The target is the UPF0434 protein P24_03271 from Rhodospirillales.

Target sequence: MQVTEQEAGQGKATGRDGATGSVDPKLLEILVCPLTKGPLRYDAERQELISDQARLAYPIRDGIPIMLVDEARQLDDSELKRR

Starting nanobody (VHH), numbered sequentially along the chain: EVQLVESGGGLVQPGRSLTLSCAASGFTGRVIEQGWYRQAPGKQRELVAAIIDVQIVYIDSVRGRFTISRDNAKNSIYLQMNSLRPEDTALYYCARFVYDYVTGEYDRYWGQGTQVTVSS

Predicted starting complex, target first:
């Protein structure tokens, strides 16, 4: 018998609705690519921070950039702006 | 059960220091971000300092005065606040962003907050 509704997040006072998924603008200003230390390009449509130099896209979830190389999507040749 | 427990707030005079602590327990997922946020009366909650993987981020108004640190063995983060100013008065929250292996989702967790009041 398990009322699978997981522990309703007992952290007492912790937990809250994922309000907006907007990334804090201060994070966009300050974060750099962990591999190159270079700037990142914000792609609002994909919700990614893109390092063109490293050819990686770091995902943003619920407004928090996931700045981990092993979670980043690799850009493929079609995404490299050859123009 | 997951918990984030803040401590260390108080009433202090301008120019003084405080250290906030946040002990986490019960988390089983991958920690993506952990940090300190604050909410002053009548304002929205704002970032103060965060550790995102290995990068440490501070908002401009606290850079050089506040230092965030992490002790993985104690599953805790700290905020050393030096040269406190009246505009630092706020309810300070510890927060974590986690990929939770139990739920399979990215979840945001907040503590209850600890009040910091800086006034002469």
């Amino acid at each position: 018998m398990q009322v699978t509704e997981q522990e309703a997040g007992q952290g007492k006072a912790t937990g809250r609705d994922g309000a907006t998924g907007s990334v804090d603008p201060k994070l966009l200003e300050i974060l750099v690519c962990p591999l190159t230390k270079g700037p990142l390009r914000y792609d609002a449509e994909r919700q990614e921070l893109i390092s063109d130099q490293a050819r990686l896209a770091y995902p943003i979830r619920d407004g928090i950039p996931i700045m981990l190389v092993d979670e980043a999507r690799q850009l493929d040749d079609s995404e490299l702006k050859r123009r | 059960e997951v918990q984030l427990v803040e401590s260390g707030g108080g009433l202090v005079q301008p120019g003084r220091s405080l250290t906030l602590s946040c002990a986490a327990s019960g988390f089983t997922g991958r920690v993506i971000e952990q940090g300190w946020y604050r909410q002053a009366p009548g304002k929205q909650r704002e970032l103060v300092a965060a550790i995102i993987d290995v990068q440490i981020v501070y908002i401009d108004s606290v850079r050089g005065r506040f230092t965030i640190s992490r002790d993985n063995a104690k599953n805790s983060i700290y905020l050393q606040m030096n040269s406190l100013r009246p505009e630092d008065t706020a309810l300070y929250y510890c927060a974590r962003f986690v990929y939770d292996y139990v739920t399979g989702e990215y979840d945001r967790y907040w503590g209850q907050g600890t009040q910091v009041t800086v006034s002469s």

All structures and binding outcomes here are computed predictions, not measurements.

## Candidate 1: Y99→R

The edit is Y99→R in the binder's CDR3, where the tyrosine makes no consistent contact with the target. Predicted affinity increases, and R99 is carried forward. The binder shifts, and the arginine rests against target E71 in a salt bridge. The likely gain is that a long, positive side chain can pair with a carboxylate that tyrosine leaves alone.

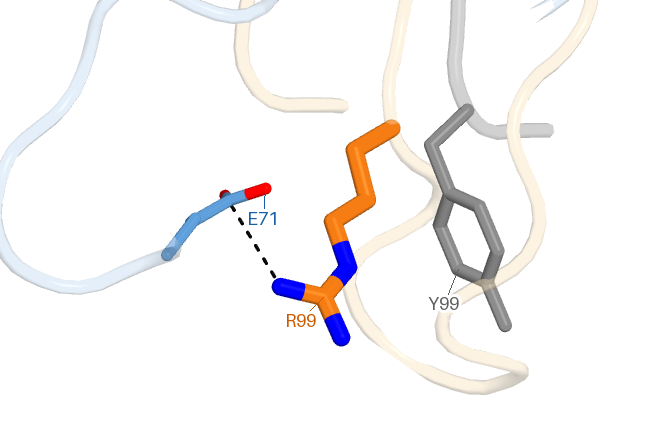
Y99→R beside target E71, with the old side chain in gray, the new one in orange and the target in blue. Dashes in these pictures mark polar contacts in a single prediction; the text follows the consensus of the predictions, so the two can differ.

## Candidate 2: I32→T

In CDR1, I32→T changes a residue that lies against target I66. This is expected to hurt badly, and the running best keeps I32. The model no longer places the binder with confidence. Threonine is also branched, but it is smaller and carries a hydroxyl, so it probably makes a poor partner for the nonpolar surface of I66.

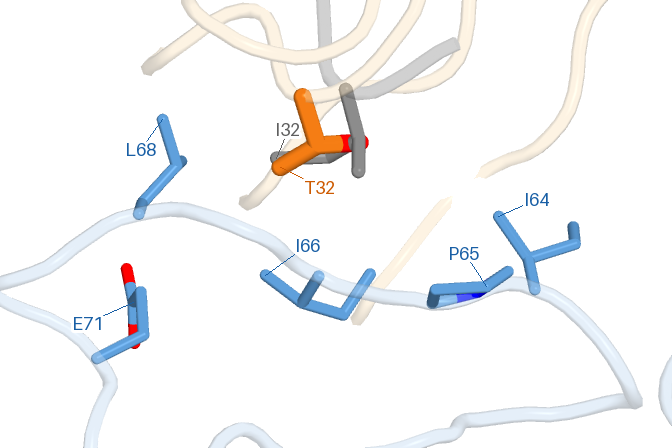
I32→T with target I64, P65, I66, L68 and E71.

## Candidate 3: D53→K and Y58→R

Two CDR2 edits come together: D53→K, where the aspartate touches target L68, and Y58→R, where the tyrosine only grazes target K26. By the model, this candidate is far less likely to bind than the running best, and both edits are dropped. No reliable pose emerges. Lysine may fit poorly beside L68, or arginine may repel K26, but the effects cannot be separated.

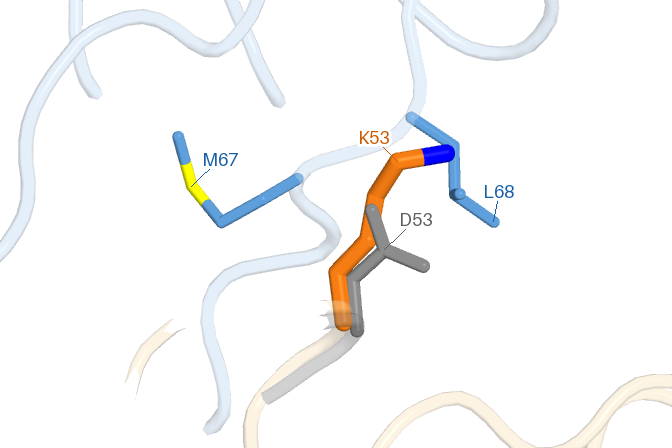
D53→K near target M67 and L68, with the variant laid onto the earlier design's pose.

## Candidate 4: F97→I

F97→I replaces a CDR3 ring that spans target R61, D62, I64 and I66. Predicted affinity decreases sharply, so F97 stays. Isoleucine reaches only I64, and the pose shifts. Binder E33, L47 and I52 also lose their contacts with target I64, D24 and L27, respectively. Hydrophobicity alone seems insufficient here: a compact, branched side chain cannot cover the same surface as a flat ring.

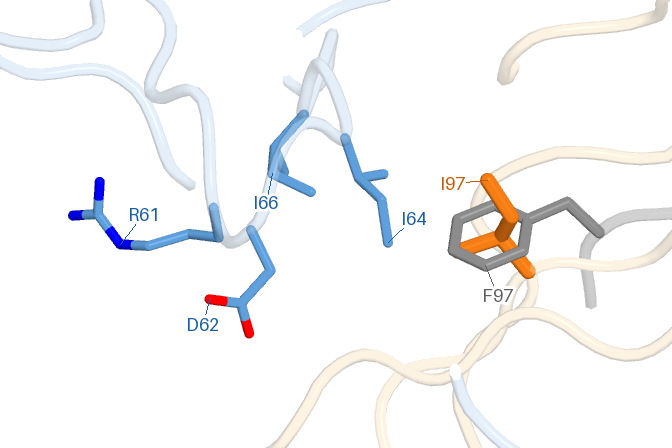
F97→I among target R61, D62, I64 and I66.

## Candidate 5: F97→Q

F97→Q puts a polar amide in place of that same ring against target R61, D62, I64 and I66. The candidate is expected to be a weaker binder and is set aside, though it loses less than the isoleucine variant. In a shifted pose, glutamine touches I64 and hydrogen-bonds to the R61 backbone, while binder R108 gains a hydrogen bond to the D62 backbone. These bonds may partly repay the lost packing.

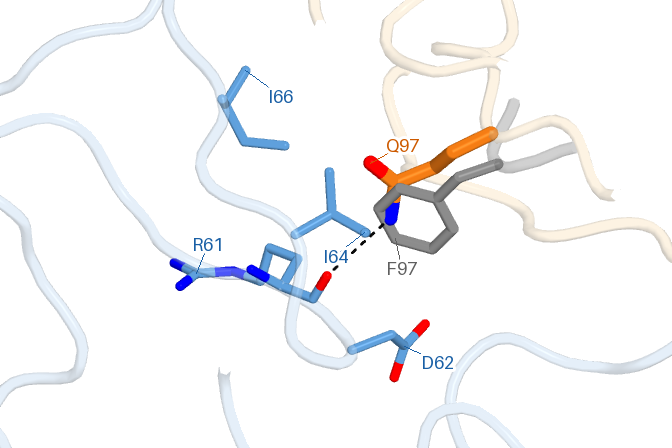
F97→Q among target R61, D62, I64 and I66.

## Candidate 6: R108→L

Farther along CDR3, R108→L replaces an arginine lying against target A13 and I64. The edit is predicted to be very harmful and is not kept. The binder's placement becomes uncertain, leaving no new contacts to interpret. Leucine might seem suited to those nonpolar neighbours, so arginine's reach or charge may be supplying something more.

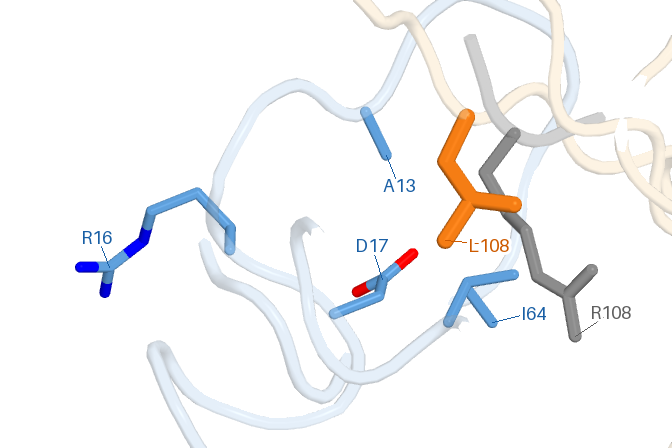
R108→L with target A13, R16, D17 and I64.

## Candidate 7: Q55→A

Q55→A trims a CDR2 glutamine that touches target L31 and hydrogen-bonds to the backbone of target V32. Predicted affinity falls steeply, and Q55 is retained. The model cannot settle on a dependable complex. A methyl group has neither glutamine's reach nor its ability to hydrogen-bond, which suggests that the amide helps fix this loop against the target's main chain.

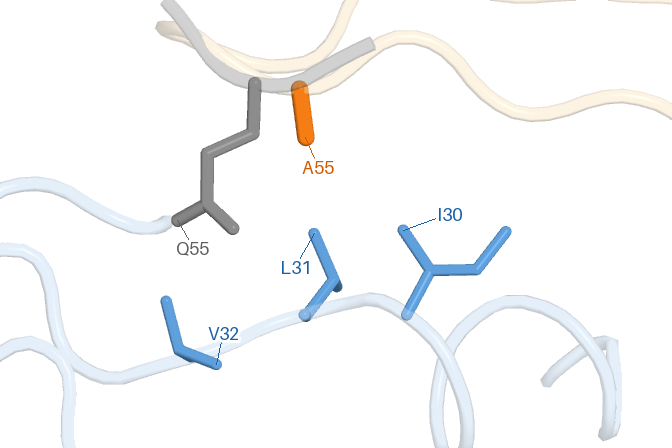
Q55→A beside target I30, L31 and V32.

## Candidate 8: D53→L and I56→D

This CDR2 pair combines D53→L, next to target L68, with I56→D, at a residue that only brushes target I30. The result is expected to be a much weaker binder, and neither edit is kept. There is no trustworthy pose to inspect. Leucine could be too bulky at 53, or the new charge at 56 could unsettle the binder's own strand, and either might account for the loss.

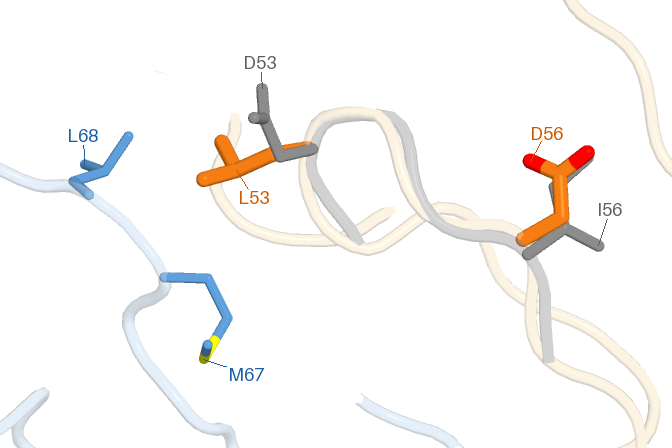
The D53→L and I56→D candidate, with target M67 and L68.

## Candidate 9: D53→A

D53→A changes the CDR2 aspartate against target L68, this time on its own. The edit is expected to help, and A53 joins R99 in the running best. The pose adjusts, and alanine sits against target M67. A carboxylate is costly to strip of water beside methionine and leucine, and a methyl group probably removes that cost without adding bulk. The lysine and leucine variants fit a size limit, but each carries a second edit and cannot establish one.

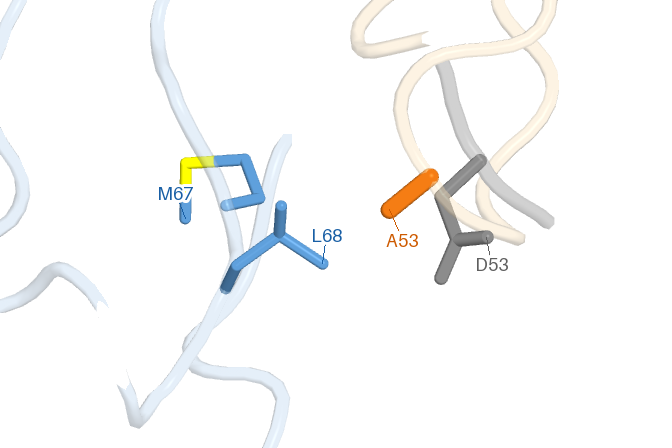
D53→A beside target M67 and L68.

## Candidate 10: E33→W

In CDR1, E33→W swaps a glutamate touching target I64 for a tryptophan. By the model, binding becomes far less likely, so E33 stays. The indole reaches target L27, I64 and P65, but binder L47 loses target D24 and binder F97 loses target D62. An unfavorable approach of binder R63 to target K26 also disappears, without rescuing the candidate. The large ring may win its local contacts at the expense of the wider fit.

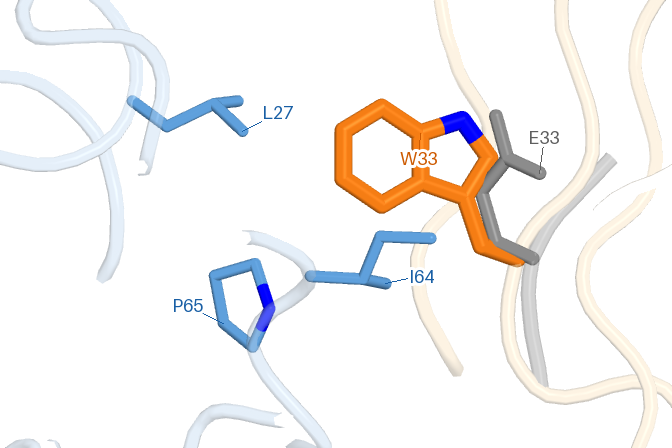
E33→W with target L27, I64 and P65.

## Candidate 11: R30→Y and R108→F

R30→Y replaces a CDR1 arginine that touches target L68 and forms salt bridges with target D70 and E71, while R108→F replaces the CDR3 arginine against target I64. Together they are predicted to be very harmful, and both arginines remain. The modelled arrangement is too uncertain to read. Losing the salt bridges is a plausible cause, but replacing R108 alone with leucine is already costly, so R30→Y cannot be singled out.

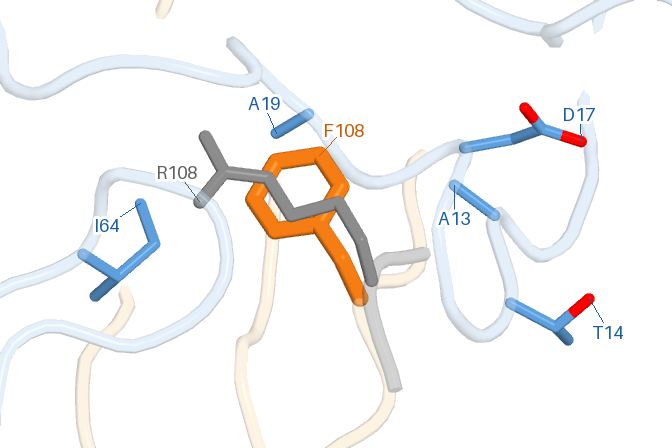
R108→F with target A13, T14, D17, A19 and I64.

## Candidate 12: Q55→V

Q55→V returns to the CDR2 glutamine, which now lies against target L31 and V32 and still hydrogen-bonds to the V32 backbone. Predicted affinity decreases greatly, and the running best is unchanged. Valine keeps only L31, the binder moves, and binder L47 parts from target D24. As with alanine, the likely problem is that a short nonpolar side chain cannot supply the bond to the backbone.

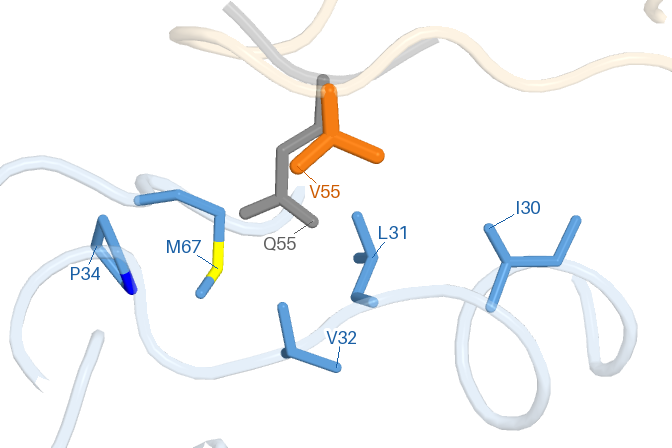
Q55→V among target I30, L31, V32, P34 and M67.

## Candidate 13: I52→V and R99→K

I52→V shortens a CDR2 residue touching target L27, L31 and M67, and R99→K changes the CDR3 partner of target E71. This candidate is expected to be a stronger binder, and both edits are carried forward. Valine keeps L31 and M67 but gives up L27, lysine preserves the salt bridge, and binder V57 gains a contact with target K26. The smaller side chains may let the surfaces sit together more comfortably, though neither edit can be credited alone.

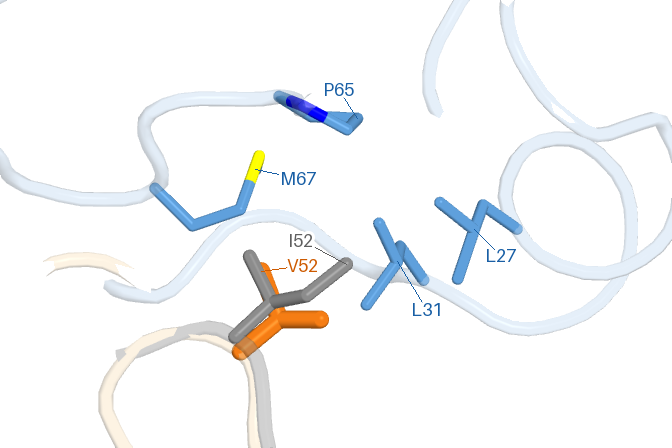
I52→V with target L27, L31, P65 and M67.

## Candidate 14: Q55→D and D107→P

Q55→D alters the CDR2 contact with target L31 and V32, while D107→P removes a CDR3 aspartate that forms a salt bridge with target K12. The pair is expected to hurt severely and is discarded. The model finds no convincing way to seat the binder. Aspartate is shorter than glutamine and lacks its hydrogen-bond donor, while proline removes a charge and constrains the loop. Either change could be responsible.

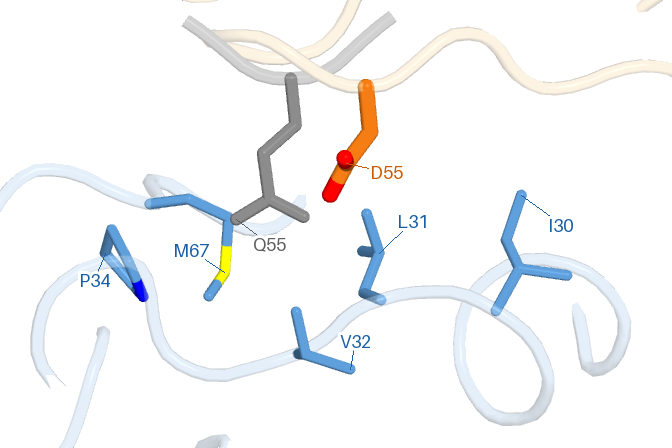
Q55→D among target I30, L31, V32, P34 and M67.

## Candidate 15: V57→R

V57→R replaces a CDR2 valine nestled among target K26, L27, I30 and L31. The model makes this candidate much less likely to bind, so V57 is kept. Arginine holds L27, I30 and L31 and adds a hydrogen bond to the I30 backbone, but the K26 contact goes and the pose shifts. A long cation probably suits this largely nonpolar patch, edged by a lysine, less well than a compact hydrophobe does.

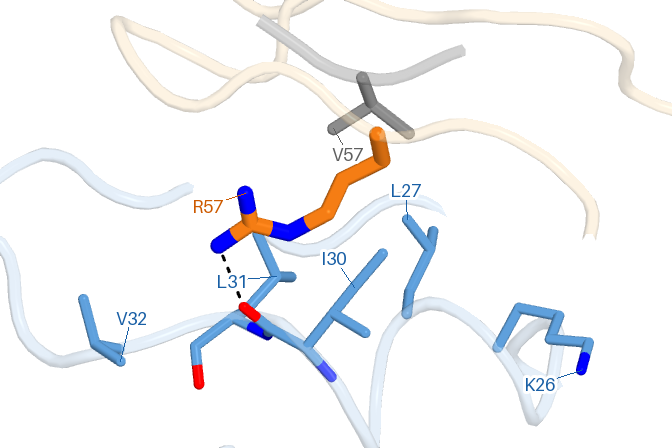
V57→R with target K26, L27, I30, L31 and V32.

## Candidate 16: F97→W

F97→W enlarges the CDR3 ring that covers target R61, D62, I64 and I66. Predicted affinity drops a long way, and phenylalanine stays. Despite its size, tryptophan touches only I64. Binder V57 also loses target K26, and binder D107 loses its salt bridge to target K12. Taken with isoleucine and glutamine, this suggests that the site depends on phenylalanine's particular size and shape.

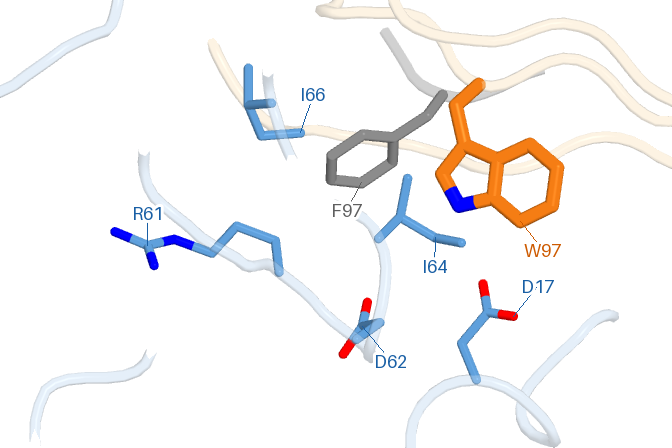
F97→W among target D17, R61, D62, I64 and I66.

## Candidate 17: K99→Y

K99→Y restores the starting CDR3 tyrosine in place of the lysine paired with target E71. The edit is predicted to be harmful, and K99 remains. Tyrosine again finds no steady partner, the pose shifts, and binder D107 loses both its packing and its salt bridge with target K12. This supports the value of a positive charge at 99, without telling us whether lysine is better than arginine.

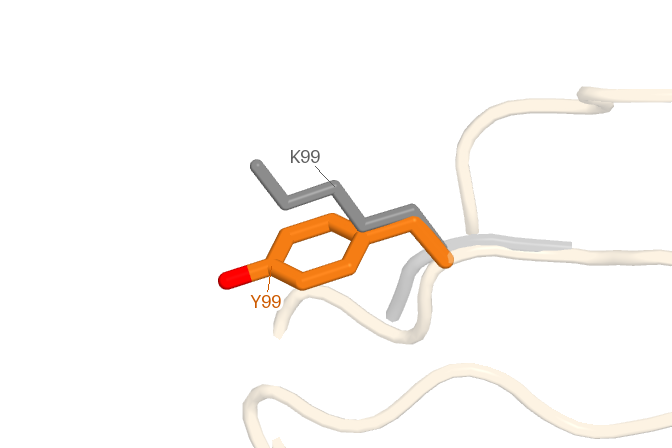
K99→Y, with the old binder laid onto the new pose and no target residue close enough to be drawn.

## Candidate 18: R108→Y

R108→Y puts an aromatic ring where the CDR3 arginine meets target I64. This is expected to give a much weaker binder, and the edit is dropped. Tyrosine still touches I64 and its backbone hydrogen-bonds to that of target A13, while binder V57 loses target K26. These modest contact changes do not explain so large a loss.

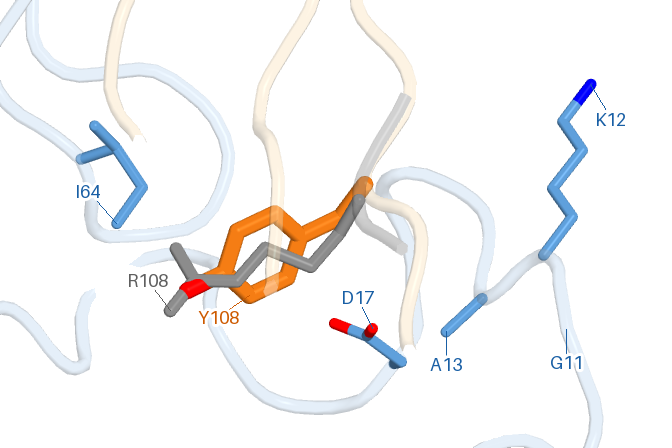
R108→Y with target G11, K12, A13, D17 and I64.

## The resulting design

Candidate 13 is the overall best. It differs from the start by I52→V, D53→A and Y99→K, and is expected to be a far stronger binder, with a confidently predicted interface.

Its sequence: EVQLVESGGGLVQPGRSLTLSCAASGFTGRVIEQGWYRQAPGKQRELVAAIVAVQIVYIDSVRGRFTISRDNAKNSIYLQMNSLRPEDTALYYCARFVKDYVTGEYDRYWGQGTQVTVSS

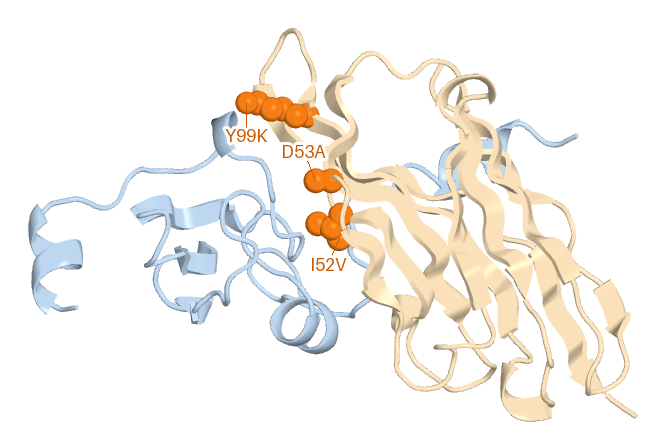
The whole final complex, with the target in pale blue, the binder in pale orange and the side chains that differ from the start as orange spheres.

## What this target wants

The predictions favor closely fitted nonpolar side chains on the target's hydrophobic surface. Binder F97 spreads over target R61, D62, I64 and I66, with binder I32 also against I66. In CDR2, the compact V52, A53 and V57 together cover target L27, I30, L31, M67 and L68, while binder Q55 supplies an amide to the target's V32 backbone.

Around this surface, the predictions favor complementary charge, most clearly a lysine or arginine at binder position 99 facing target E71. Binder R30 pairs with target D70 and E71, and binder D107 with target K12, though neither is edited alone. Arginine is also preferred at binder position 108, for reasons the contacts leave unclear.

In the binder, the predictions argue against an acid at 53, threonine at 32, bulky replacements at 33 or 57, and giving up Q55, F97 or R108. An extra contact or hydrogen bond is a poor guide by itself, since several candidates gain one and still lose predicted affinity.